The target is a bacterial glutamyl-tRNA amidotransferase.

Target sequence: MKAGDKLKVGTLRMLTAALVNREKEVLHELSDDEVREVAAREVKRHTESIEAFEQGDRPDLVAKETAERDLLTTYAPEQLTDAEVDALIDEAIAATGATGAKEMGKVMGAVMARAKGKVDGTVVQAKVRARLDT

Starting minibinder: SPRAEWRRQLAELRAIIEAGNPISDKEFRDLLAFGADVYVGADDDDDDDGLEENDEIVNIARDLLKQLARFKRRQ

Here is the predicted structure of the unmutated complex.
């Protein structure tokens, strides 16, 4: 088996296992949106391990994890652009009337209701905090 | 079995991280290499009967290596 075929088979086997485990947790067959959310979670996990392998000077594992992440991304929801995220945050601040950091949760709730699975919540939180702490 | 040994190694790594003691740059590299070896071993193992457990071990290793890196940055 070619190295690329082994990586694809292994990555899809891992995704399938994550989907089965999720079905056991929620006790129903996953909807298409739920499948995409599992894939997005796996993409985030790969992004985090890449950072660890970079700190450990393991470019071989960085390359492997990156290839797996790229494949998994094709199953995840289309991600919002930075401009789209900024616009949603500005709309949410305007809609909630938020003026300070104590209202972070209200803004986060409004943003994530529209963007769930299409954006990293950590990225949104940082952008909201920057706006509310000004 | 190799899976039992891999799980024991990951439990050891988890305990070190959870203990929360500061670690040197050398200790960080050694611990990361320790967990990465488990990741590689489980990922490369072609035992058809063990594939699901190997995938679980790989994911545990991935999560612990993330936690280790995060811990190092925060100390």
């Amino acid at each position: 088996m070619k190295a690329g075929d082994k990586l694809k088979v292994g990555t899809l086997r891992m995704l399938t296992a994550a989907l089965v485990n999720r079905e056991k947790e929620v006790l129903h067959e996953l909807s298409d949106d739920e499948v995409r959310e599992v894939a997005a979670r796996e993409v985030k996990r790969h992004t985090e391990s890449i950072e660890a392998f970079e700190q450990g000077d393991r470019p071989d594992l960085v390359a492997k994890e990156t290839a797996e992440r790229d494949l998994l991304t094709t199953y995840a929801p289309e991600q919002l652009t930075d401009a789209e995220v900024d616009a949603l945050i500005d709309e949410a601040i305007a809609a909630t009337g938020a003026t300070g950091a104590k209202e972070m949760g209200k803004v986060m709730g409004a943003v994530m209701a529209r963007a769930k699975g299409k954006v990293d919540g950590t990225v949104v939180q940082a952008k909201v905090r920057a706006r509310l702490d000004t | 079995s190799p899976r039992a040994e891999w799980r024991r190694q990951l439990a050891e790594l988890r305990a070190i991280i959870e203990a929360g003691n500061p670690i040197s740059d050398k200790e960080f590299r050694d611990l990361l290499a320790f967990g990465a070896d488990v990741y590689v071993g489980a990922d490369d193992d072609d035992d058809d009967d063990g594939l699901e457990e190997n995938d679980e071990i790989v994911n545990i290793a991935r999560d612990l290596l993330k936690q280790l890196a995060r811990f190092k940055r925060r100390q």

Nothing here comes from an experiment: the structures and the effects on binding are all computed predictions.

Variant 1 makes the replacements I60E and K66F in helix 3 of the binder. I60 has no lasting contact with the target, while K66 lies against target E48 and forms a salt bridge with it. The variant is expected to be a stronger binder and becomes the best design so far. F66 still rests on E48, and E60 stays out of contact. That salt bridge seems dispensable, although the gain cannot be assigned to either replacement alone.

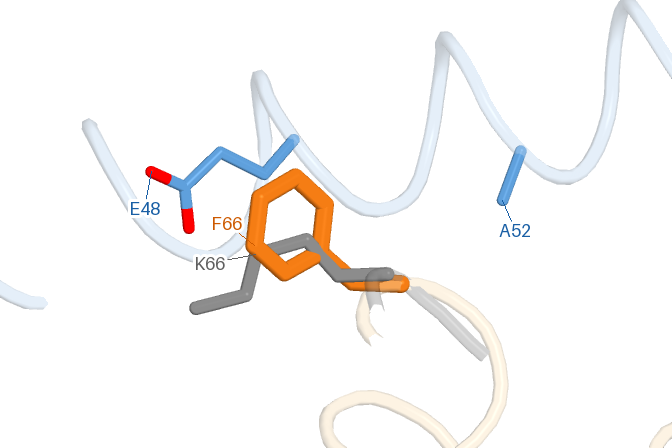
K66F beside target E48 and A52, with the old side chain in gray, the new one in orange and target residues in blue. The close-ups each come from a single predicted structure, whose polar contacts are dashed; the discussion ignores those that don't recur across predictions.

Variant 2 tries R62Y in helix 3. Binder R62 lies against target H46 and S49 and, despite the nearby positive charge of target K64, forms salt bridges with E65 and E68. A much weaker binder is expected, and no reliable bound pose emerges. The rigid, neutral ring probably cannot reproduce arginine's reach to those glutamates.

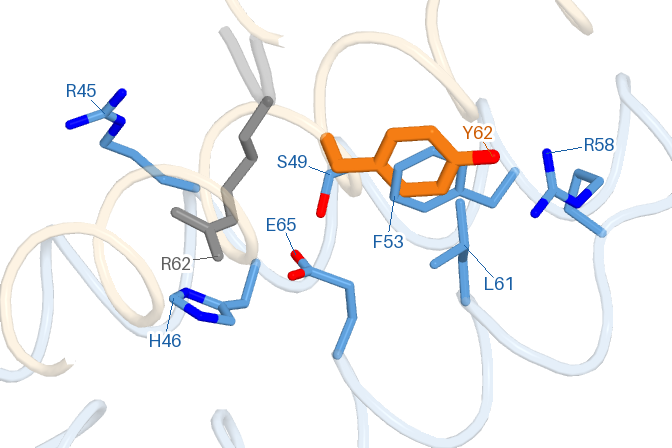
R62Y laid onto the earlier pose, among target R45, H46, S49, F53 and E65.

Variant 3 combines N21G, in a binder loop clear of the target, with D63Y in helix 3, where the aspartate only grazes target R45. Predicted binding is about the same, and neither replacement is kept. G21 and Y63 make no lasting contact, which may explain the indifference. Binder R73 settles against target Q55 without evident benefit.

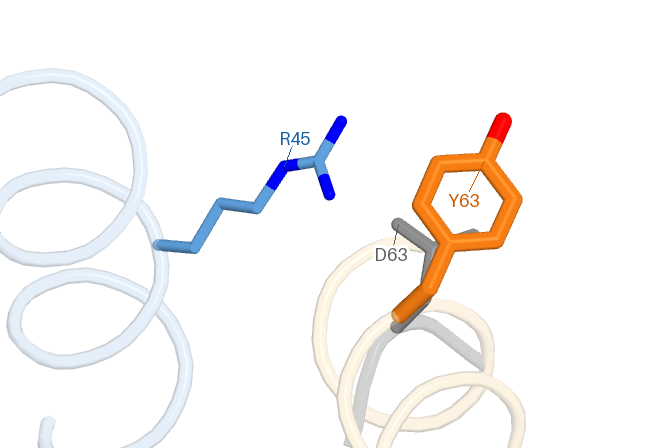
D63Y next to target R45.

Variant 4 pairs F28Y in helix 2 with R73W in helix 3. Binder F28 rests on target Q55, and R73 has no regular partner in the best design so far. This variant is expected to be a far weaker binder. It cannot be placed on the target with confidence, so contacts do not show whether the added hydroxyl, the bulky indole or both are responsible.

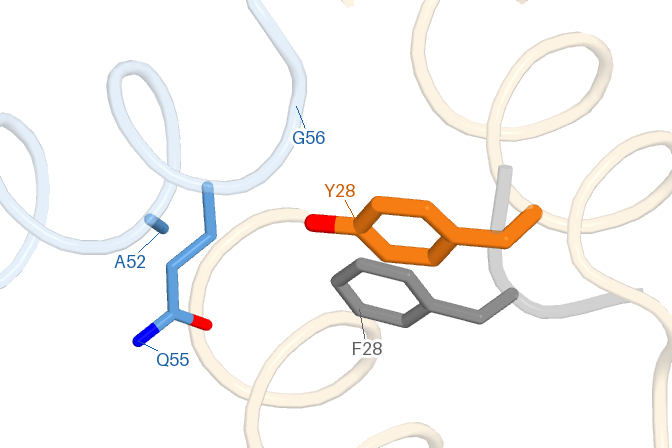
F28Y with target A52, Q55 and G56.

Variant 5 carries Y39D in helix 2. Binder Y39 nestles among target F53, L61, K64 and E65, and hydrogen-bonds to K64 and E65. The prediction is a much weaker binder, with no dependable pose. Aspartate takes away the ring that covers this partly hydrophobic patch and would bring a negative charge near E65, and either could account for the loss.

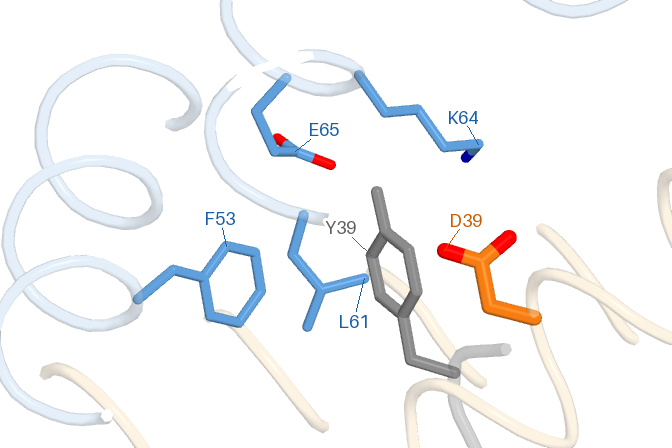
Y39D among target F53, L61, K64 and E65.

Variant 6 changes the same tyrosine with Y39N and adds L32P, at a helix 2 leucine that touches target G56. It too is expected to bind far more weakly, and its placement is uncertain. Asparagine is neutral but also lacks the ring, while proline tends to break helices. Both are plausible causes, and this pair does not separate them.

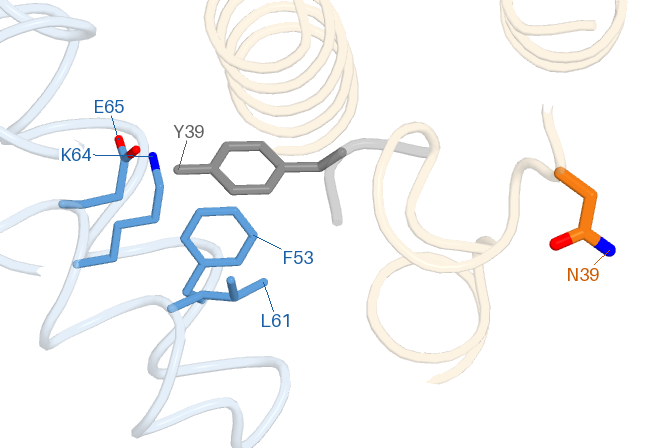
Y39N laid onto the earlier pose, with target F53, L61, K64 and E65.

Variant 7 joins L32F to R62E, replacing the binder leucine on target G56 and the arginine that pairs with target E65 and E68. The result is expected to be a weaker binder. F32 spreads over target A52, F53, G56 and R58. E62 touches and hydrogen-bonds to target S49 but sits near the like charge of E65. Elsewhere, binder Y39 loses its packing against target K64, F28 reaches target G56, and R73 and the A69 backbone hydrogen-bond to target Q55. Trading salt bridges for repulsion probably outweighs these added contacts.

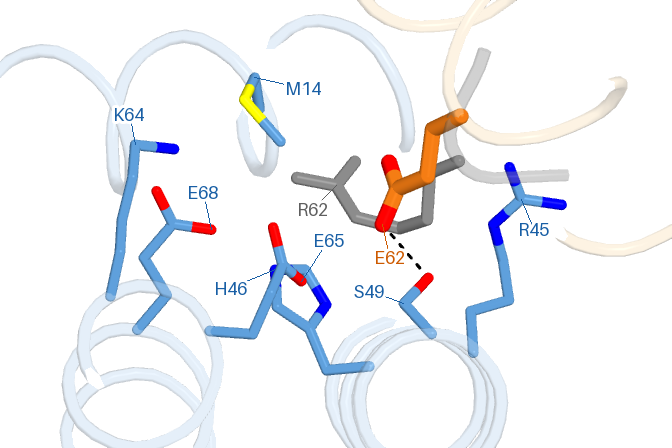
R62E among target H46, S49, K64, E65 and E68.

Variant 8 introduces D46Y and D63Y. Binder D46, in a loop, forms a salt bridge with target K6, and D63 brushes target R45. Expected binding hardly changes, so both aspartates stay. Y46 leans on K6, Y63 finds no partner, and binder R73 gains a hydrogen bond to target Q55. A ring along the lysine side chain may be a fair exchange for the charge pair.

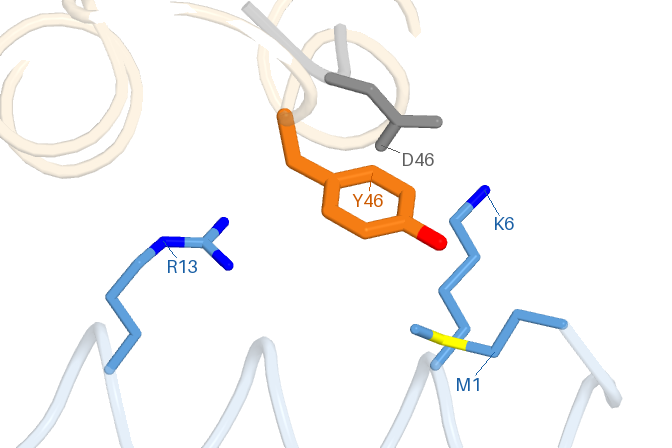
D46Y near target M1, K6 and R13, with the old binder laid onto the new pose.

Variant 9 uses D63E alone, lengthening the binder side chain that skims target R45. It is expected to be neither a stronger nor a weaker binder and is set aside. E63 does form a salt bridge with R45. The cost of removing water from the charges and ordering a flexible side chain may cancel the attraction.

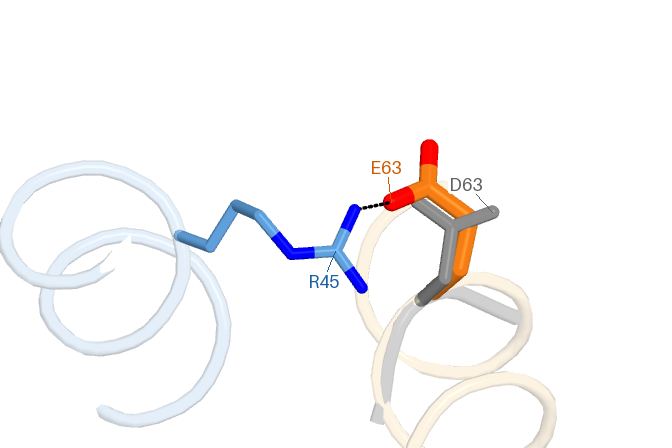
D63E beside target R45.

Variant 10 makes D55I and F66L in helix 3. Binder D55 forms a salt bridge with target R13, and F66 rests on target E48. The prediction is a comparable binder, and the pair is not carried forward. I55 touches target G10 and R13, while L66 meets target R45, E48 and S49. The backbone of binder D45 hydrogen-bonds to target K6, and N59 meets target M14. However, binder A69 leaves target A52, and R70 approaches the like charge of target R45. These gains and losses may balance.

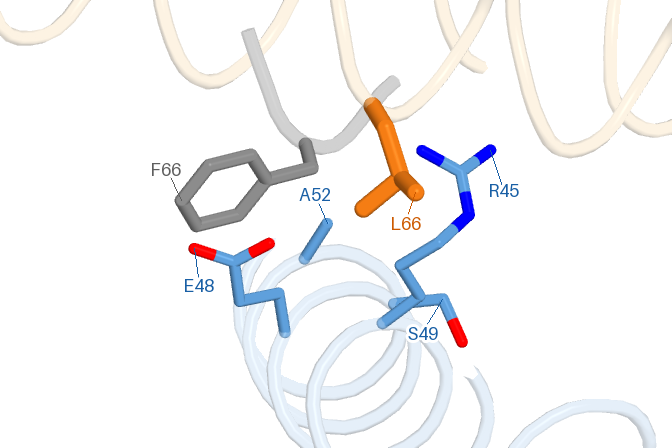
F66L with target R45, E48, S49 and A52.

Variant 11 combines L51W and R73Q, near opposite ends of helix 3. Binder L51 lies against target R13, whereas R73 has no persistent contact. Binding is predicted to stay level, and neither replacement is retained. W51 keeps the contact with R13, and Q73 only just reaches target Q55. The larger ring apparently finds little extra surface to use.

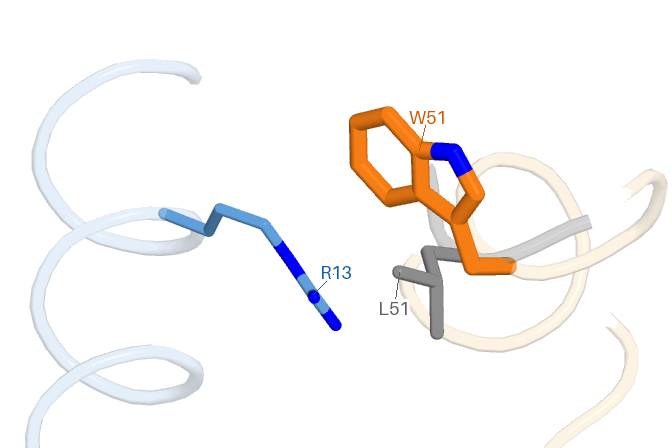
L51W against target R13.

Variant 12 pairs R62H with R73L, replacing both the binder arginine that bridges to target E65 and E68 and the unengaged one near the end of helix 3. A far weaker binder is expected, with no trustworthy pose. Histidine is shorter and mostly neutral, so lost salt bridges are a likely cause, as with R62Y, though R73L may contribute.

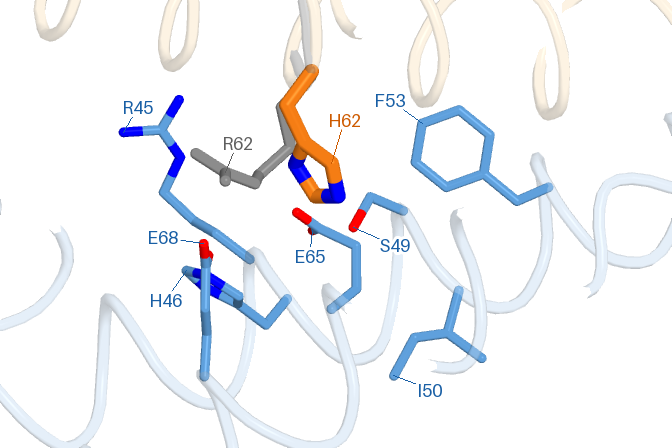
R62H laid onto the earlier pose, among target H46, S49, F53, E65 and E68.

Variant 13 brings A69M and R73Y into helix 3. The methyl group of binder A69 sits against target A52, and R73 has no fixed partner. This design is expected to be a much weaker binder, and the way it would dock is unresolved. An alanine facing an alanine suggests closely spaced helices with little room for methionine, but the tyrosine's effect cannot be separated out.

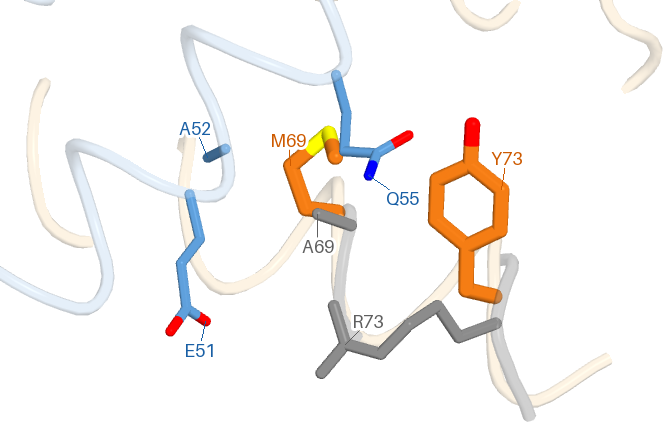
A69M and R73Y with target E51, A52 and Q55.

Variant 14 tries F66V alone, at the binder ring that lies on target E48. It is expected to be a much stronger binder and becomes the best design so far, with E60 retained. V66 touches target E48 and S49. Binder F28 now extends to target G56, and R73 both lies against and hydrogen-bonds to target Q55. A compact hydrophobic side chain may let the helices seat more closely. Leucine brings no such predicted gain in variant 10, but it is larger and comes with D55I.

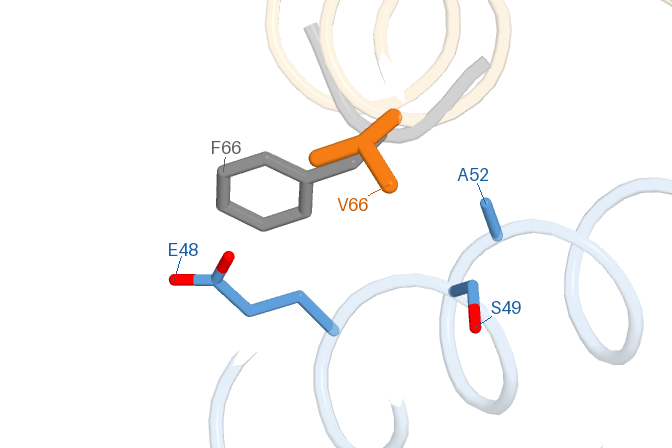
F66V with target E48, S49 and A52.

Variant 15 puts F28W into the V66 design, where binder F28 covers target Q55 and G56. The expectation is a weaker binder. W28 keeps Q55 but loses G56, and binder R73 lets go of Q55, although R62 picks up target H46. The indole may fit this spot less snugly than the phenyl ring, disturbing the nearby end of helix 3.

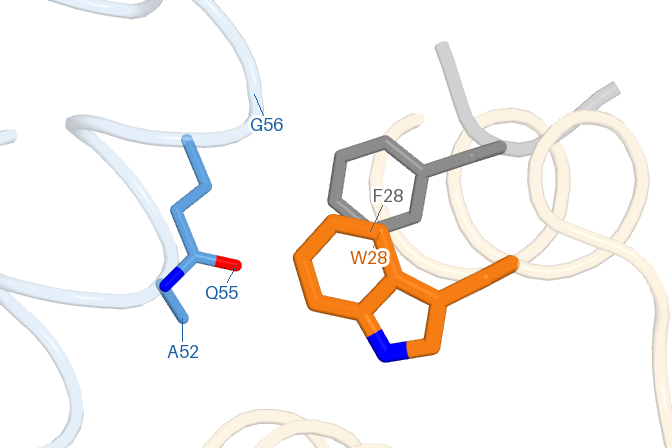
F28W beside target A52, Q55 and G56.

Variant 16 combines R62L and K72Y in helix 3. Binder R62 rests on target S49 and pairs with E65 and E68, close to the positive target residues R45 and K64. Binder K72 only grazes target Q55. Predicted binding is far weaker, and no convincing pose is found. Leucine cannot form salt bridges, which fits the other results at position 62, although K72Y is not tested alone.

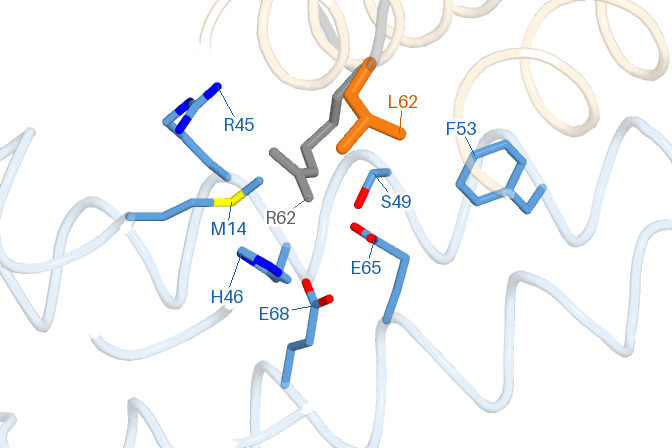
R62L laid onto the earlier pose, among target R45, H46, S49, E65 and E68.

Variant 17 makes F28S and R62K, changing the binder ring on target Q55 and G56 and the arginine paired with target E65 and E68. It is expected to be a much weaker binder. S28 makes no lasting contact, and binder R73 loses its hold on Q55. K62 touches target S49, hydrogen-bonds to H46 and keeps the salt bridge to E65, but not the one to E68. Positive charge alone may not substitute for arginine's broad guanidinium group, though the missing ring probably shares the blame.

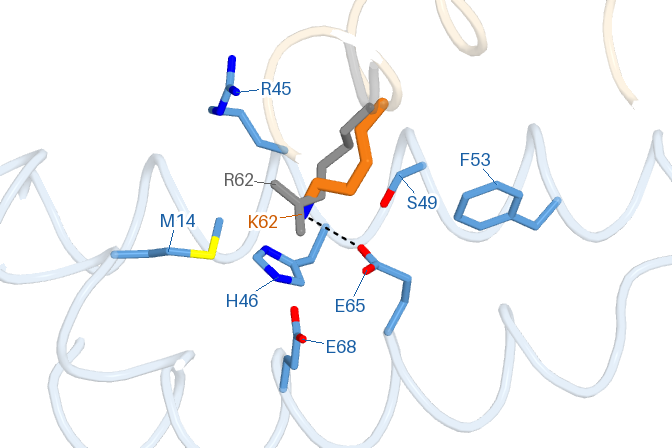
R62K with target H46, S49, E65 and E68.

Variant 18 tests F28R alone, again replacing the binder ring over target Q55 and G56. A weaker binder is predicted, so phenylalanine stays. R28 hydrogen-bonds to Q55, but the ring's packing is gone, as are the contacts between binder R73 and Q55. A polar link from a flexible side chain seems a poor trade for a well-fitted hydrophobic surface.

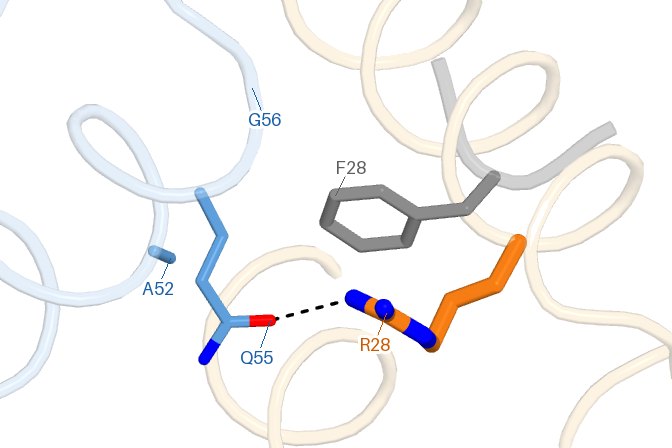
F28R beside target A52, Q55 and G56.

The best design overall is variant 14, which differs from the start by I60E and K66V. It is expected to be a far stronger binder than the starting design, and its interface is predicted with confidence.

Final sequence: SPRAEWRRQLAELRAIIEAGNPISDKEFRDLLAFGADVYVGADDDDDDDGLEENDEIVNEARDLLVQLARFKRRQ

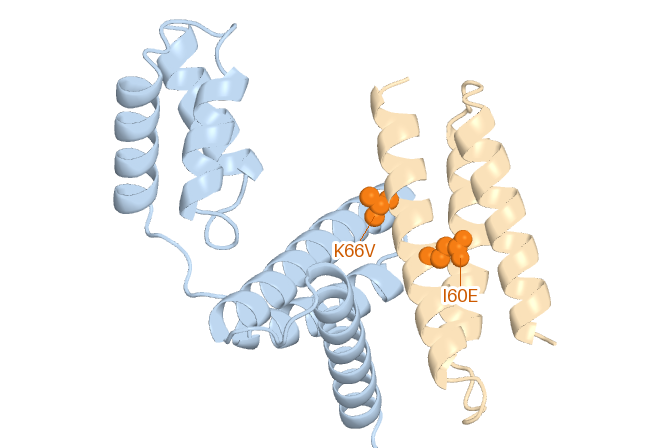
The whole final complex, with the target in pale blue, the binder in pale orange and the side chains that differ from the start as orange spheres.

The predictions favor a binder anchored by Y39 in helix 2 and R62 in helix 3. The tyrosine supplies a ring for target F53 and L61 and hydrogen bonds to K64 and E65, while the arginine spans target E65 and E68. Position 66 does best with valine, small and hydrophobic, against target E48 and S49. Position 28 does best with phenylalanine over target Q55 and G56, where both tryptophan and arginine weaken predicted binding.

With less certainty, the predictions favor keeping binder L32 on target G56, a small A69 on target A52 and R73 within reach of target Q55, since these positions change only alongside others. Binder positions 46, 51, 55 and 63 appear tolerant of the replacements tried, and added bulk or an added salt bridge there brings no clear benefit. The changes to avoid, by these predictions, are replacing R62, shrinking Y39 to a short polar residue, giving up F28 and, probably, putting proline into helix 2 or large side chains at positions 66 and 69.